Side-chain swaps in a nanobody against a RidA family protein

The surface this nanobody covers, on a RidA family protein from Actinomycetes, consists of a helix, the loop that follows it and the beginning of a strand. It is largely nonpolar, with an acidic side chain facing the binder from both the helix and the loop.

Target sequence: MPAVSDGGVAAVGCVAGADVAQVEQAYLNIATALAGIGGSFDDVAKLTIYVVDWTPDKMALLGEGVTRAVAKLGVDPVKPITLLGVAALGEPDLLVEVEATAVLDAA

Starting nanobody: QVQLQESGGGLVQAGGSLRLSCAASGSTDGIFLMGWYRQAPGKQREFVAISSETTSAYAGSVKGRFTISRDNAKNTVYLQMNSLEPEDTAVYYCNVRSIVNQYWGQGTQVTVSA

The two are predicted to dock like this:
């Protein structure tokens, strides 16, 4: 099972919809990973988002992908975000990677 | 740098309707999500609804009764609240988000009497 600090990714074609789909899937994968260790998206303290060839006009694609994930998960999507534009990610078709840092309830 | 003005709260009987508005002004370039949260006395603030430019999402407790909408030209988000129940009583907060910042309104009271 992926660690809570690992992002989830779906590889799709290189079109605007691909970025939306990858954002959505990354959020869903984070939720699945956290559930596997007894947590939930509510335990996420911070998100780090890596976007290949970031430009400000991709902000709408980010918003759409996040909203699609929330529609499926029903969770609070508002988390602190660091976003970085990158030249490439670990596979050629990977356009978005999301990494979550979570604090599980041990207190 | 972004100012939010909520309006539309009030007192209503159960089964009634209210429409909230939140207008964003100032440096609104880069806002990509707008939404509503609420906080009832003695409870933590909870998610109600969010909207991207094209898609809306809702908390399960309000789905089917509340509708979020946006007027992007006016940087304004609305929450139509139908079939209100006493459990919907709360201060409702507008939230808008850019990549690095989020902004909260001062809140508007909604009270639903039995």
């Amino acid at each position: 099972m992926p660690a809570v600090s690992d992002g989830g990714v779906a590889a799709v074609g290189c079109v605007a919809g691909a970025d939306v789909a990858q954002v959505e899937q990354a959020y869903l994968n984070i939720a699945t990973a956290l559930a596997g260790i007894g947590g939930s998206f509510d335990d996420v303290a911070k998100l780090t988002i890596y976007v290949v060839d970031w430009t400000p006009d991709k902000m709408a694609l980010l918003g759409e992908g996040v909203t699609r994930a929330v529609a499926k998960l029903g969770v609070d999507p508002v988390k602190p975000i660091t976003l970085l534009g990158v030249a490439a990610l670990g596979e050629p078709d990977l356009l978005v990677e999301v990494e979550a840092t979570a604090v599980l309830d041990a207190a | 740098q972004v100012q939010l003005q909520e309006s539309g709260g009030g007192l209503v009987q159960a089964g009634g309707s209210l429409r909230l508005s939140c207008a964003a002004s100032g440096s609104t370039d880069g806002i990509f999500l707008m939404g509503w949260y609420r906080q009832a006395p003695g409870k933590q603030r909870e998610f109600v609804a969010i909207s991207s430019e094209t898609t809306s999402a809702y908390a399960g407790s309000v789905k089917g009764r509340f509708t979020i909408s946006r007027d992007n030209a006016k940087n304004t988000v609305y929450l139509q609240m139908n079939s209100l129940e006493p459990e919907d009583t709360a201060v409702y907060y507008c939230n808008v988000r850019s990549i690095v910042n989020q902004y909260w309104g001062q809140g508007t009271q909604v009270t639903v009497s039995a």

Residues are numbered sequentially along each chain, without an antibody numbering scheme. At the outset, the binder's CDR1 lies against target Met59, Leu62 and Gly63, and CDR2 follows the helix from Glu64 to Ala71. The binder's framework residues Tyr37 and Phe47 cover the target loop at Asp76, Pro77 and Val78, while CDR3 reaches the strand at Ile81 and Leu83.

Every structure and effect described here comes from a computed prediction of the interface, and none is measured. Each design makes its swaps in the template, the best binder so far, which is initially the starting nanobody.

Design 1. With p.Thr54Asn and p.Ala57Thr, both in CDR2, predicted affinity decreases. Binder Asn54 keeps the hydrogen bond to target Glu64 and adds packing and a backbone hydrogen bond. Binder Thr57 touches target Thr67 as well as the Val70 and Ala71 that alanine covers. These added contacts do not explain the decline, and neither swap is kept.

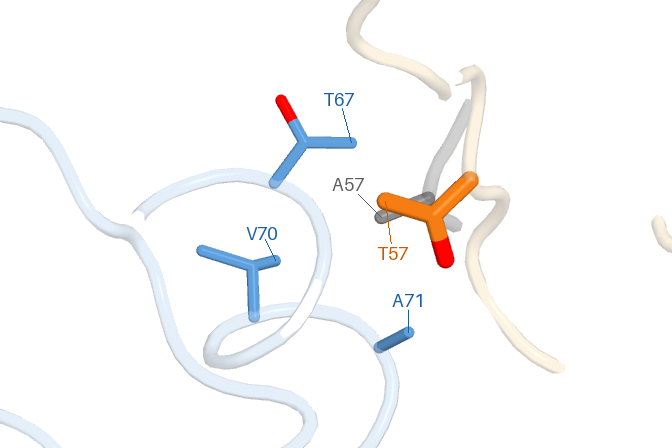
The p.Ala57Thr swap, with the old side chain in gray, the new one in orange and target Thr67, Val70 and Ala71 in blue. Here and below, any dashes link polar atoms that lie close in one sampled model; the text follows the consensus of the predictions, so the two can differ.

Design 2. The CDR1 swap p.Phe32Trp is predicted to be tolerated, with no clear gain. The larger indole retains target Met59, Leu62 and Gly63 and extends to Val66 and Ile81. This nonpolar patch seems to have room for either ring, and the template keeps phenylalanine.

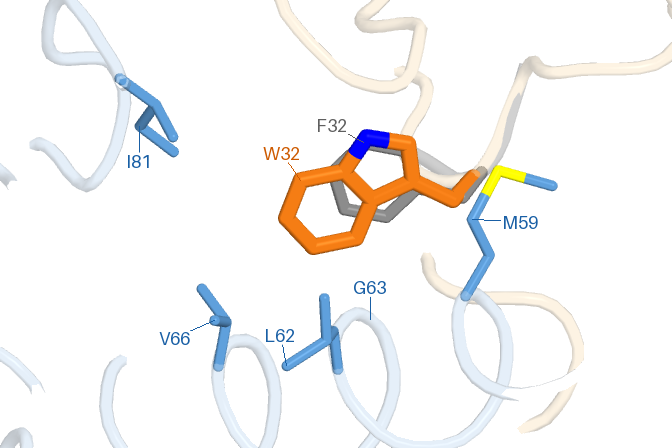
The p.Phe32Trp swap beside target Met59, Leu62, Gly63, Val66 and Ile81.

Design 3. In CDR3, p.Arg97Ile leaves predicted affinity about the same. Arginine hydrogen-bonds to the backbone of target Lys79 and rests on Ile81, whereas isoleucine lies against Val78. Binder Phe32 also loses target Leu62. The new nonpolar contact may offset these losses, but the swap is not adopted.

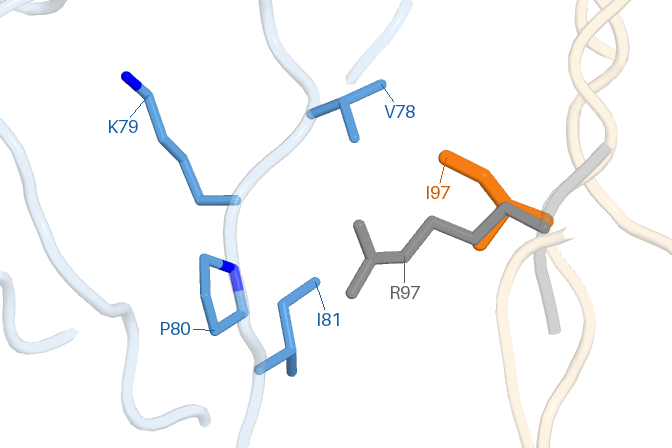
The p.Arg97Ile swap with target Val78, Lys79, Pro80 and Ile81.

Design 4. Combining p.Leu33Met in CDR1 with p.Ile50Phe in CDR2 gives a poorer predicted binder. Binder residue 33 moves from target Gly63 to Val66, while residue 50 keeps target Pro77 and loses Val70. This design alone cannot divide the blame, and both swaps are dropped.

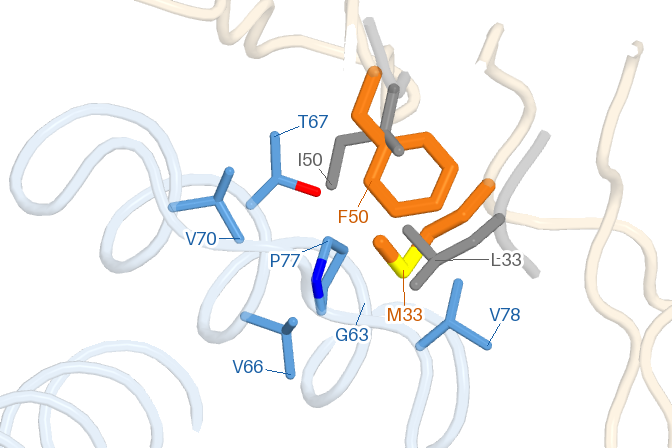
The p.Ile50Phe and p.Leu33Met swaps near target Gly63, Val66, Val70 and Pro77.

Design 5. On its own, p.Ile50Phe underperforms in silico. Isoleucine spans target Val70 and Pro77, while the ring sits toward the loop, on Pro77 and Val78. A bulky, flat side chain probably fits poorly where helix and loop meet, so the preceding decline need not involve the methionine.

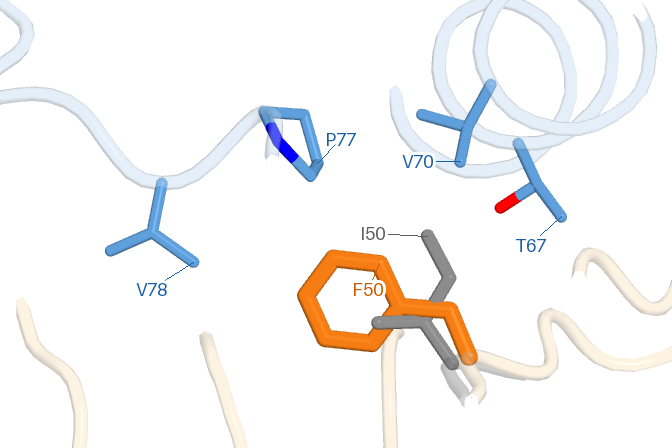
The p.Ile50Phe swap among target Thr67, Val70, Pro77 and Val78.

Design 6. With the CDR3 pair p.Arg97Met and p.Ile99Phe, predicted affinity increases. Binder Met97 gives up the hydrogen bond to the target Lys79 backbone and lies across Val78 and Ile81. Binder Phe99 keeps target Met59 but leaves Leu83. A flexible, uncharged chain plausibly suits those aliphatic residues, and aromatic rings often pair well with methionine, though neither swap can be credited separately. Both enter the template.

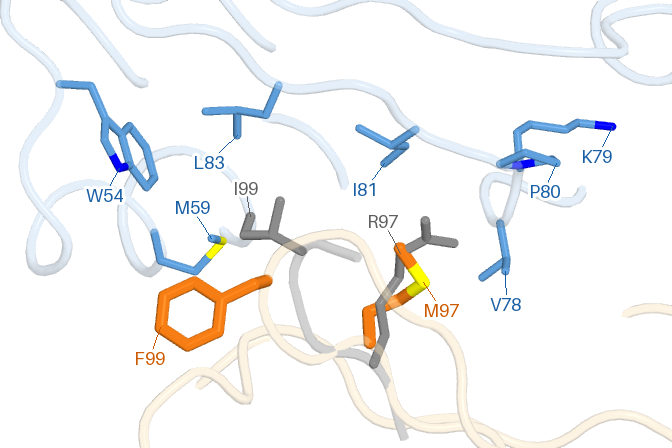
The p.Arg97Met and p.Ile99Phe swaps with target Met59, Val78, Lys79, Ile81 and Leu83.

Design 7. The CDR2 swap p.Ser52Leu is predicted to be severely damaging. Serine's hydrogen bond to target Glu64 disappears, leucine settles on Thr67 and Val70, and the nanobody shifts on the target. Among other rearrangements, binder Phe32 loses target Met59 and binder Phe47 loses target Val70. The original placement appears to need a small hydrogen-bond donor here, and serine stays.

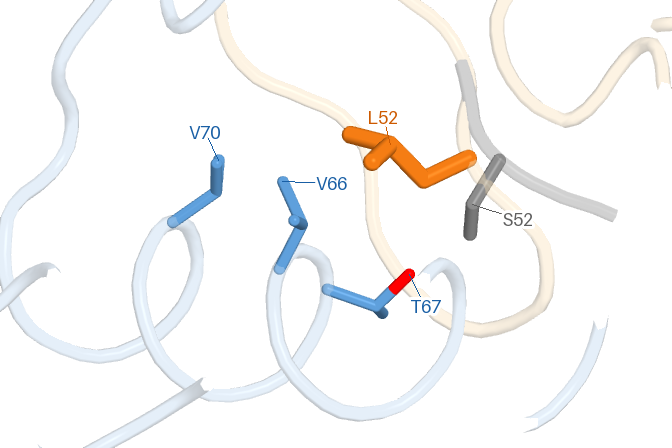
The p.Ser52Leu swap near target Val66, Thr67 and Val70, with the old binder superimposed on the new pose.

Design 8. When p.Thr55Ser and p.Ala57Phe are made together in CDR2, predicted affinity is far lower. In the template, binder Thr55 hydrogen-bonds to target Glu64 and touches Thr67, and binder Ala57 sits against target Val70 and Ala71. The variant cannot be placed reliably, so its contacts are unknown. Crowding by a ring in place of a methyl group is a reasonable but unproven explanation, and neither swap is kept.

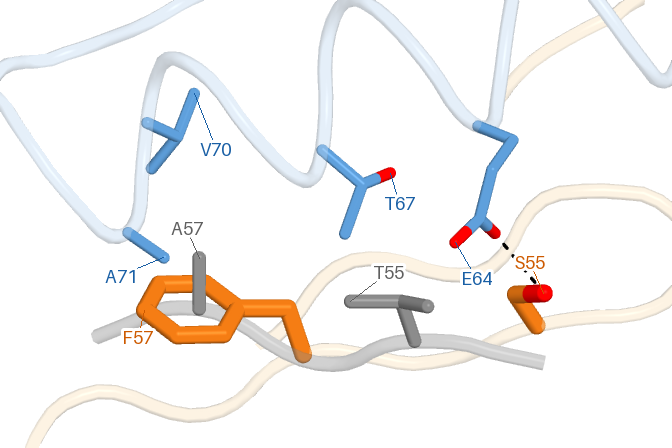
The p.Ala57Phe and p.Thr55Ser swaps with target Glu64, Thr67, Val70 and Ala71.

Design 9. Pairing p.Phe32Thr in CDR1 with p.Ile50Tyr in CDR2 yields a much poorer predicted binder. Binder Thr32 touches target Met59 and Ala60 but no longer Leu62 or Gly63. Binder Tyr50 retains only target Pro77, whereas isoleucine in this template also meets Thr67 and Val70. Binder Phe99 loses target Met59 as well. Removing one ring and introducing the other may both contribute.

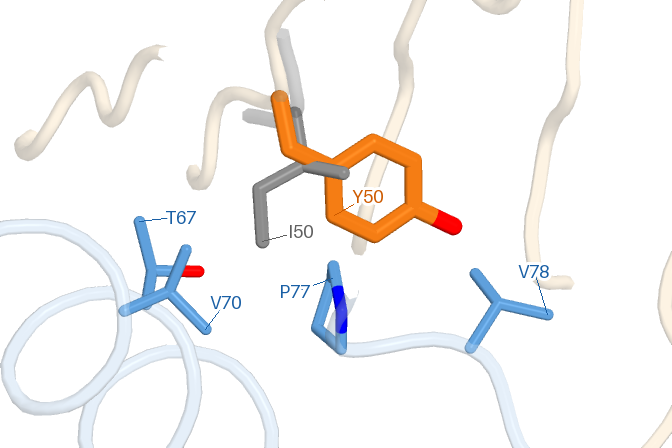
The p.Ile50Tyr swap beside target Thr67, Val70, Pro77 and Val78.

Design 10. Predicted affinity decreases with p.Thr55Asp in CDR2. Aspartate stays on target Thr67 and forms a salt bridge with Arg68, but puts a negative charge beside Glu64. Binder residues 52, 54 and 55 all lose their hydrogen bonds to that glutamate, a disruption that apparently outweighs the new ion pair.

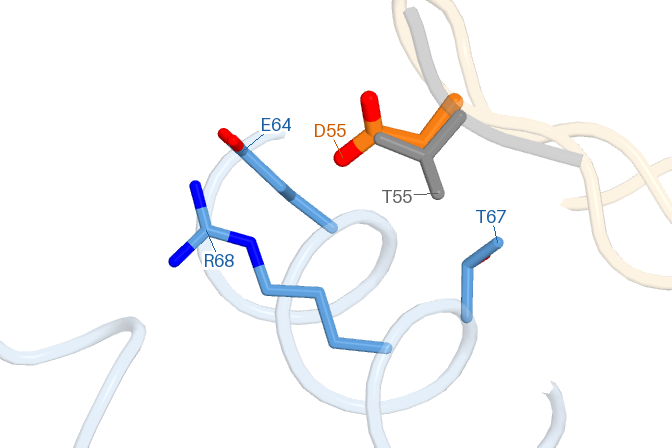
The p.Thr55Asp swap with target Glu64, Thr67 and Arg68.

Design 11. The CDR2 combination of p.Ile50Phe and p.Ser56Thr underperforms the template in silico. The ring trades target Thr67 and Val70 for Val78 while keeping Pro77. Binder residue 56 only grazes target Thr67 and Ala71 in either form. Phenylalanine is the likelier cause, given its effect alone in design 5.

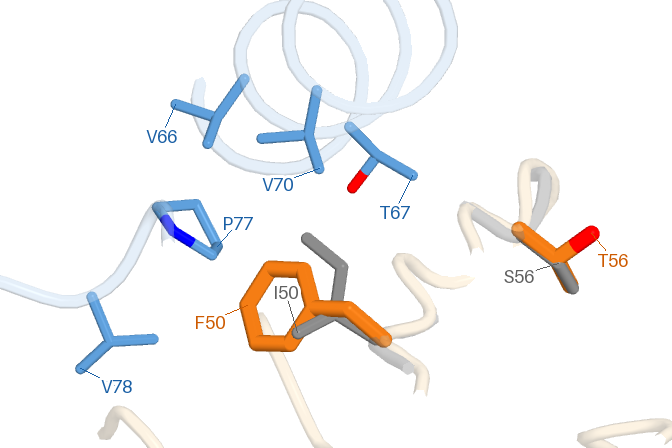
The p.Ile50Phe and p.Ser56Thr swaps near target Thr67, Val70, Pro77 and Val78.

Design 12. Together, p.Ser52Asp in CDR2 and p.Asn95Ser in CDR3 are predicted to be damaging. Binder Asp52 lies against target Gly63 and Glu64 and hydrogen-bonds to the glutamate's backbone, but brings like charges close together. Binder Thr54 loses its bond to Glu64, and framework packing on the target loop thins. Binder residue 95 gives up only a marginal contact with target Val78, so charge repulsion is the more plausible cause.

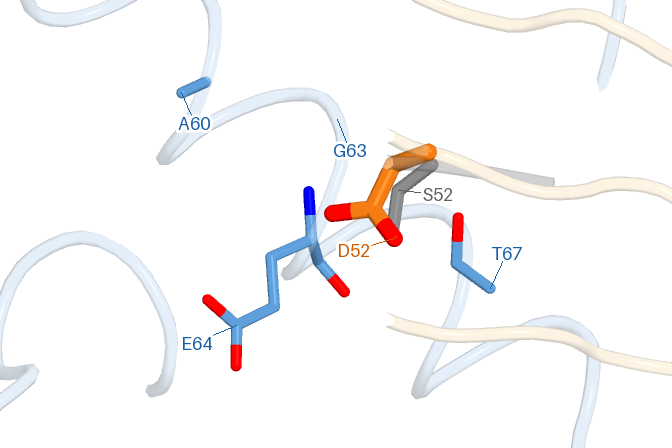
The p.Ser52Asp swap beside target Ala60, Gly63, Glu64 and Thr67.

Design 13. With p.Ile50Leu in CDR2, predicted affinity is lower. Leucine keeps target Thr67 but loses Val70 and Pro77. Neighboring CDR2 residues gain contacts on the helix, while binder Gln102 parts from target Val78. Because leucine and isoleucine are isomers, the result points to shape, perhaps a preference for branching next to the backbone.

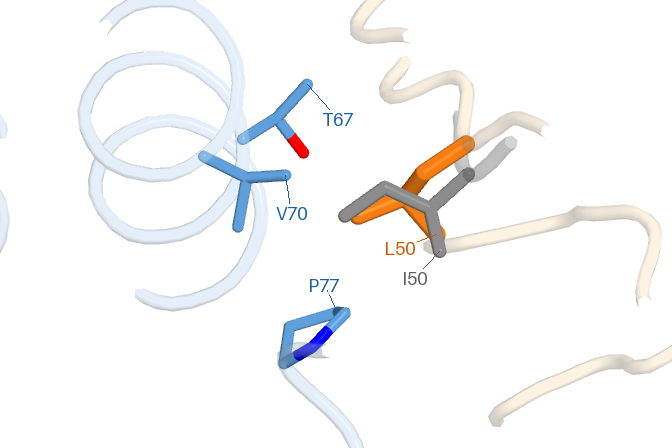
The p.Ile50Leu swap with target Thr67, Val70 and Pro77.

Design 14. The CDR3 swap p.Asn95Val is predicted to be neutral. Asparagine just brushes target Val78, and valine finds no consistent partner. The position seems to contribute little in this template, which remains unchanged.

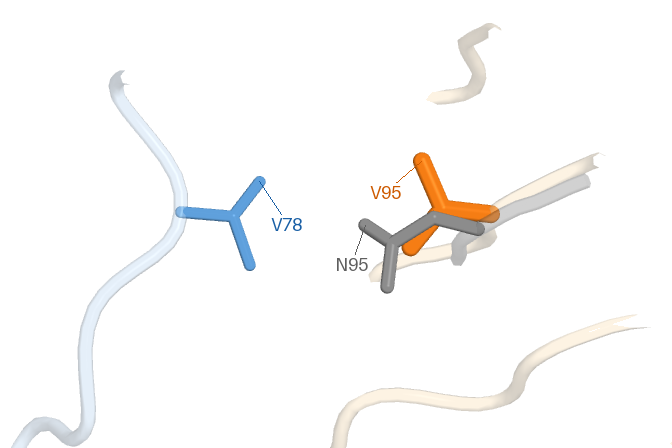
The p.Asn95Val swap near target Val78.

Design 15. Carrying p.Phe32Trp in CDR1 and p.Thr54Ser in CDR2, this design outperforms the template in silico. Tryptophan again adds target Val66 and Ile81. Binder Ser54 keeps the hydrogen bond to target Glu64 and adds a backbone one, and binder Ser52 closes onto target Gly63 and Glu64. Since tryptophan alone is neutral in design 2, the gain may depend on the serine, the pairing or the altered CDR3. Both swaps are carried forward.

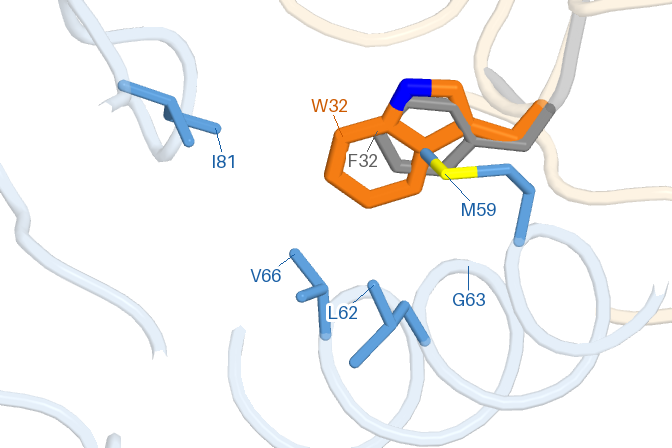
The p.Phe32Trp swap against target Met59, Leu62, Gly63, Val66 and Ile81.

Design 16. Predicted affinity holds steady with p.Tyr58Glu in CDR2 and p.Gln102Glu in CDR3. Binder residue 58 loses a glancing contact with target Gly74. Binder Glu102 rests on target Val78 as glutamine does, although binder Tyr37 loses that contact. Negative charge seems acceptable at these positions, but neither swap is retained.

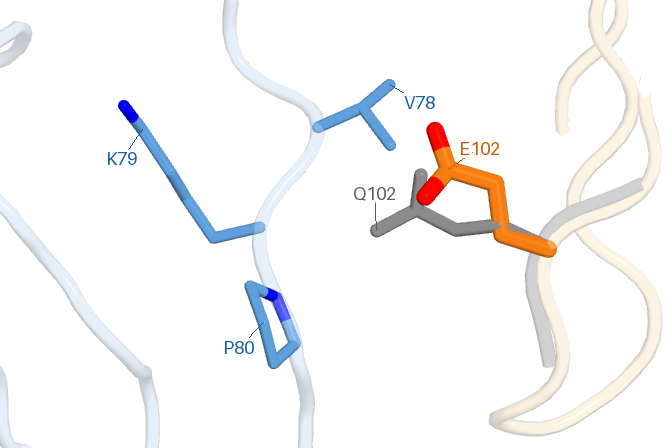
The p.Gln102Glu swap beside target Val78, Lys79 and Pro80.

Design 17. In CDR2, p.Ser56Arg is predicted to be tolerated, without benefit. Like serine, arginine only skims target Thr67 and Ala71, while binder Thr55 gains a contact with target Arg68. The long side chain probably points into solvent, and the template keeps serine.

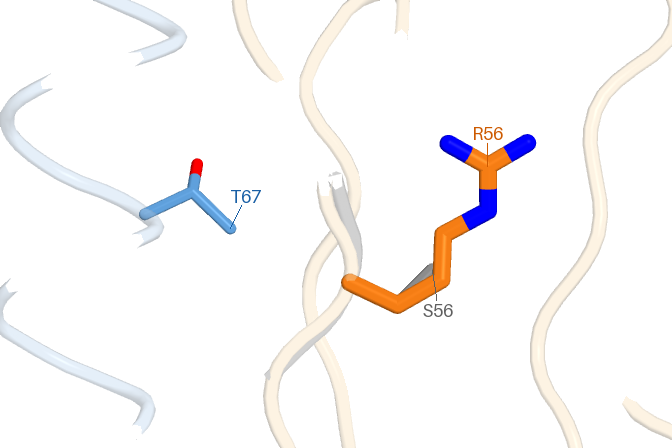
The p.Ser56Arg swap near target Thr67.

Design 18. With the CDR1 reversion p.Trp32Phe and the CDR3 swap p.Gln102Asn, predicted affinity decreases sharply. The smaller ring keeps target Met59 and Gly63 but loses Leu62, Val66 and Ile81, while binder Asn102 still meets target Val78. Binder Ser52 and Ser54 lose some of their contact with target Glu64, and binder Val100 leaves target Ile81. This suggests that tryptophan helps seat the neighboring loops, although the asparagine may share the blame. Both swaps are discarded.

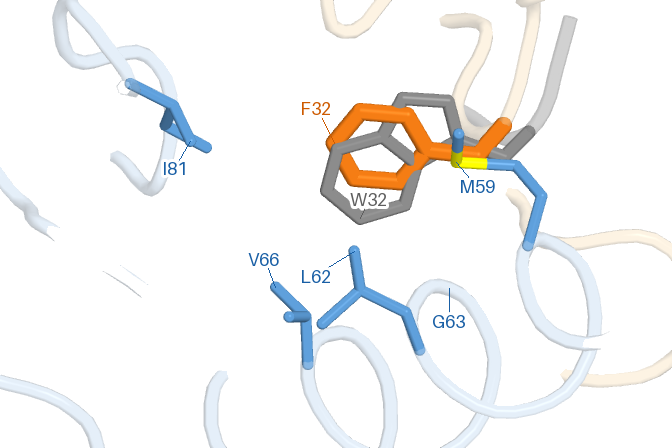
The p.Trp32Phe swap with target Met59, Leu62, Gly63, Val66 and Ile81.

Design 19. The CDR2 swap p.Ile50Thr is predicted to be advantageous. Threonine keeps target Pro77 and gives up Thr67 and Val70. Binder Leu33 moves from target Gly63 to Pro77, binder Asn95 settles on target Val78, and CDR2 sheds some contact with target Glu64. Losing Val70 therefore cannot by itself explain the earlier declines at this position. Threonine shares isoleucine's beta branch and is smaller, which may let its neighbors approach the target loop. The swap joins the template.

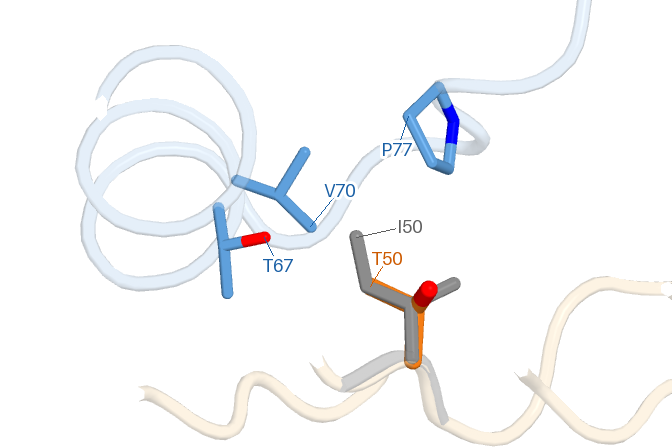
The p.Ile50Thr swap beside target Thr67, Val70 and Pro77.

Design 19 is the best overall, a far better predicted binder than the starting nanobody, with a confidently modelled interface. It carries p.Phe32Trp, p.Ile50Thr, p.Thr54Ser, p.Arg97Met and p.Ile99Phe.

Final nanobody: QVQLQESGGGLVQAGGSLRLSCAASGSTDGIWLMGWYRQAPGKQREFVATSSESTSAYAGSVKGRFTISRDNAKNTVYLQMNSLEPEDTAVYYCNVMSFVNQYWGQGTQVTVSA

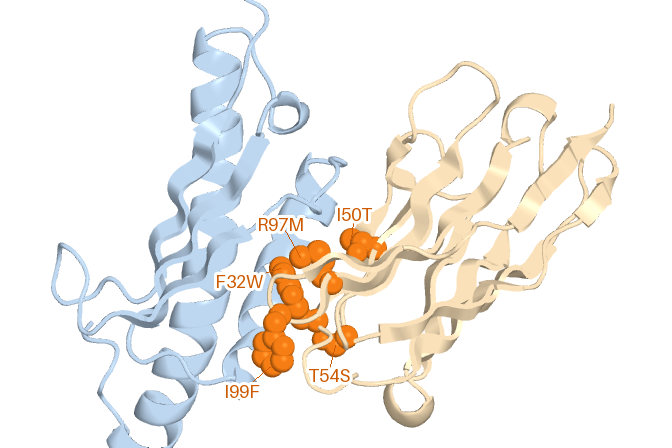
The whole final complex, with the target in pale blue, the binder in pale orange and side chains that differ from the start as orange spheres.

Against this target, the predictions favor nonpolar cover for the patch around Met59, Leu62, Val66 and Ile81 and for nearby Val78. The binder supplies it with Trp32, Met97 and Phe99, each adopted as part of a pair. Around target Glu64 they favor small hydroxyl-bearing side chains, as in binder Ser52, Ser54 and Thr55. Binder position 50, facing target Pro77, does best with a compact, beta-branched residue, threonine ahead of isoleucine. The binder's Tyr37 and Phe47 cover the loop around target Asp76, though alternatives there are untested.

The predictions disfavor acidic residues at binder positions 52 and 55, leucine at 52, and leucine or an aromatic ring at 50. Paired swaps also suggest keeping position 57 small and position 32 large. Binder positions 56, 58 and 95 accept some change, but show no predicted gain from it.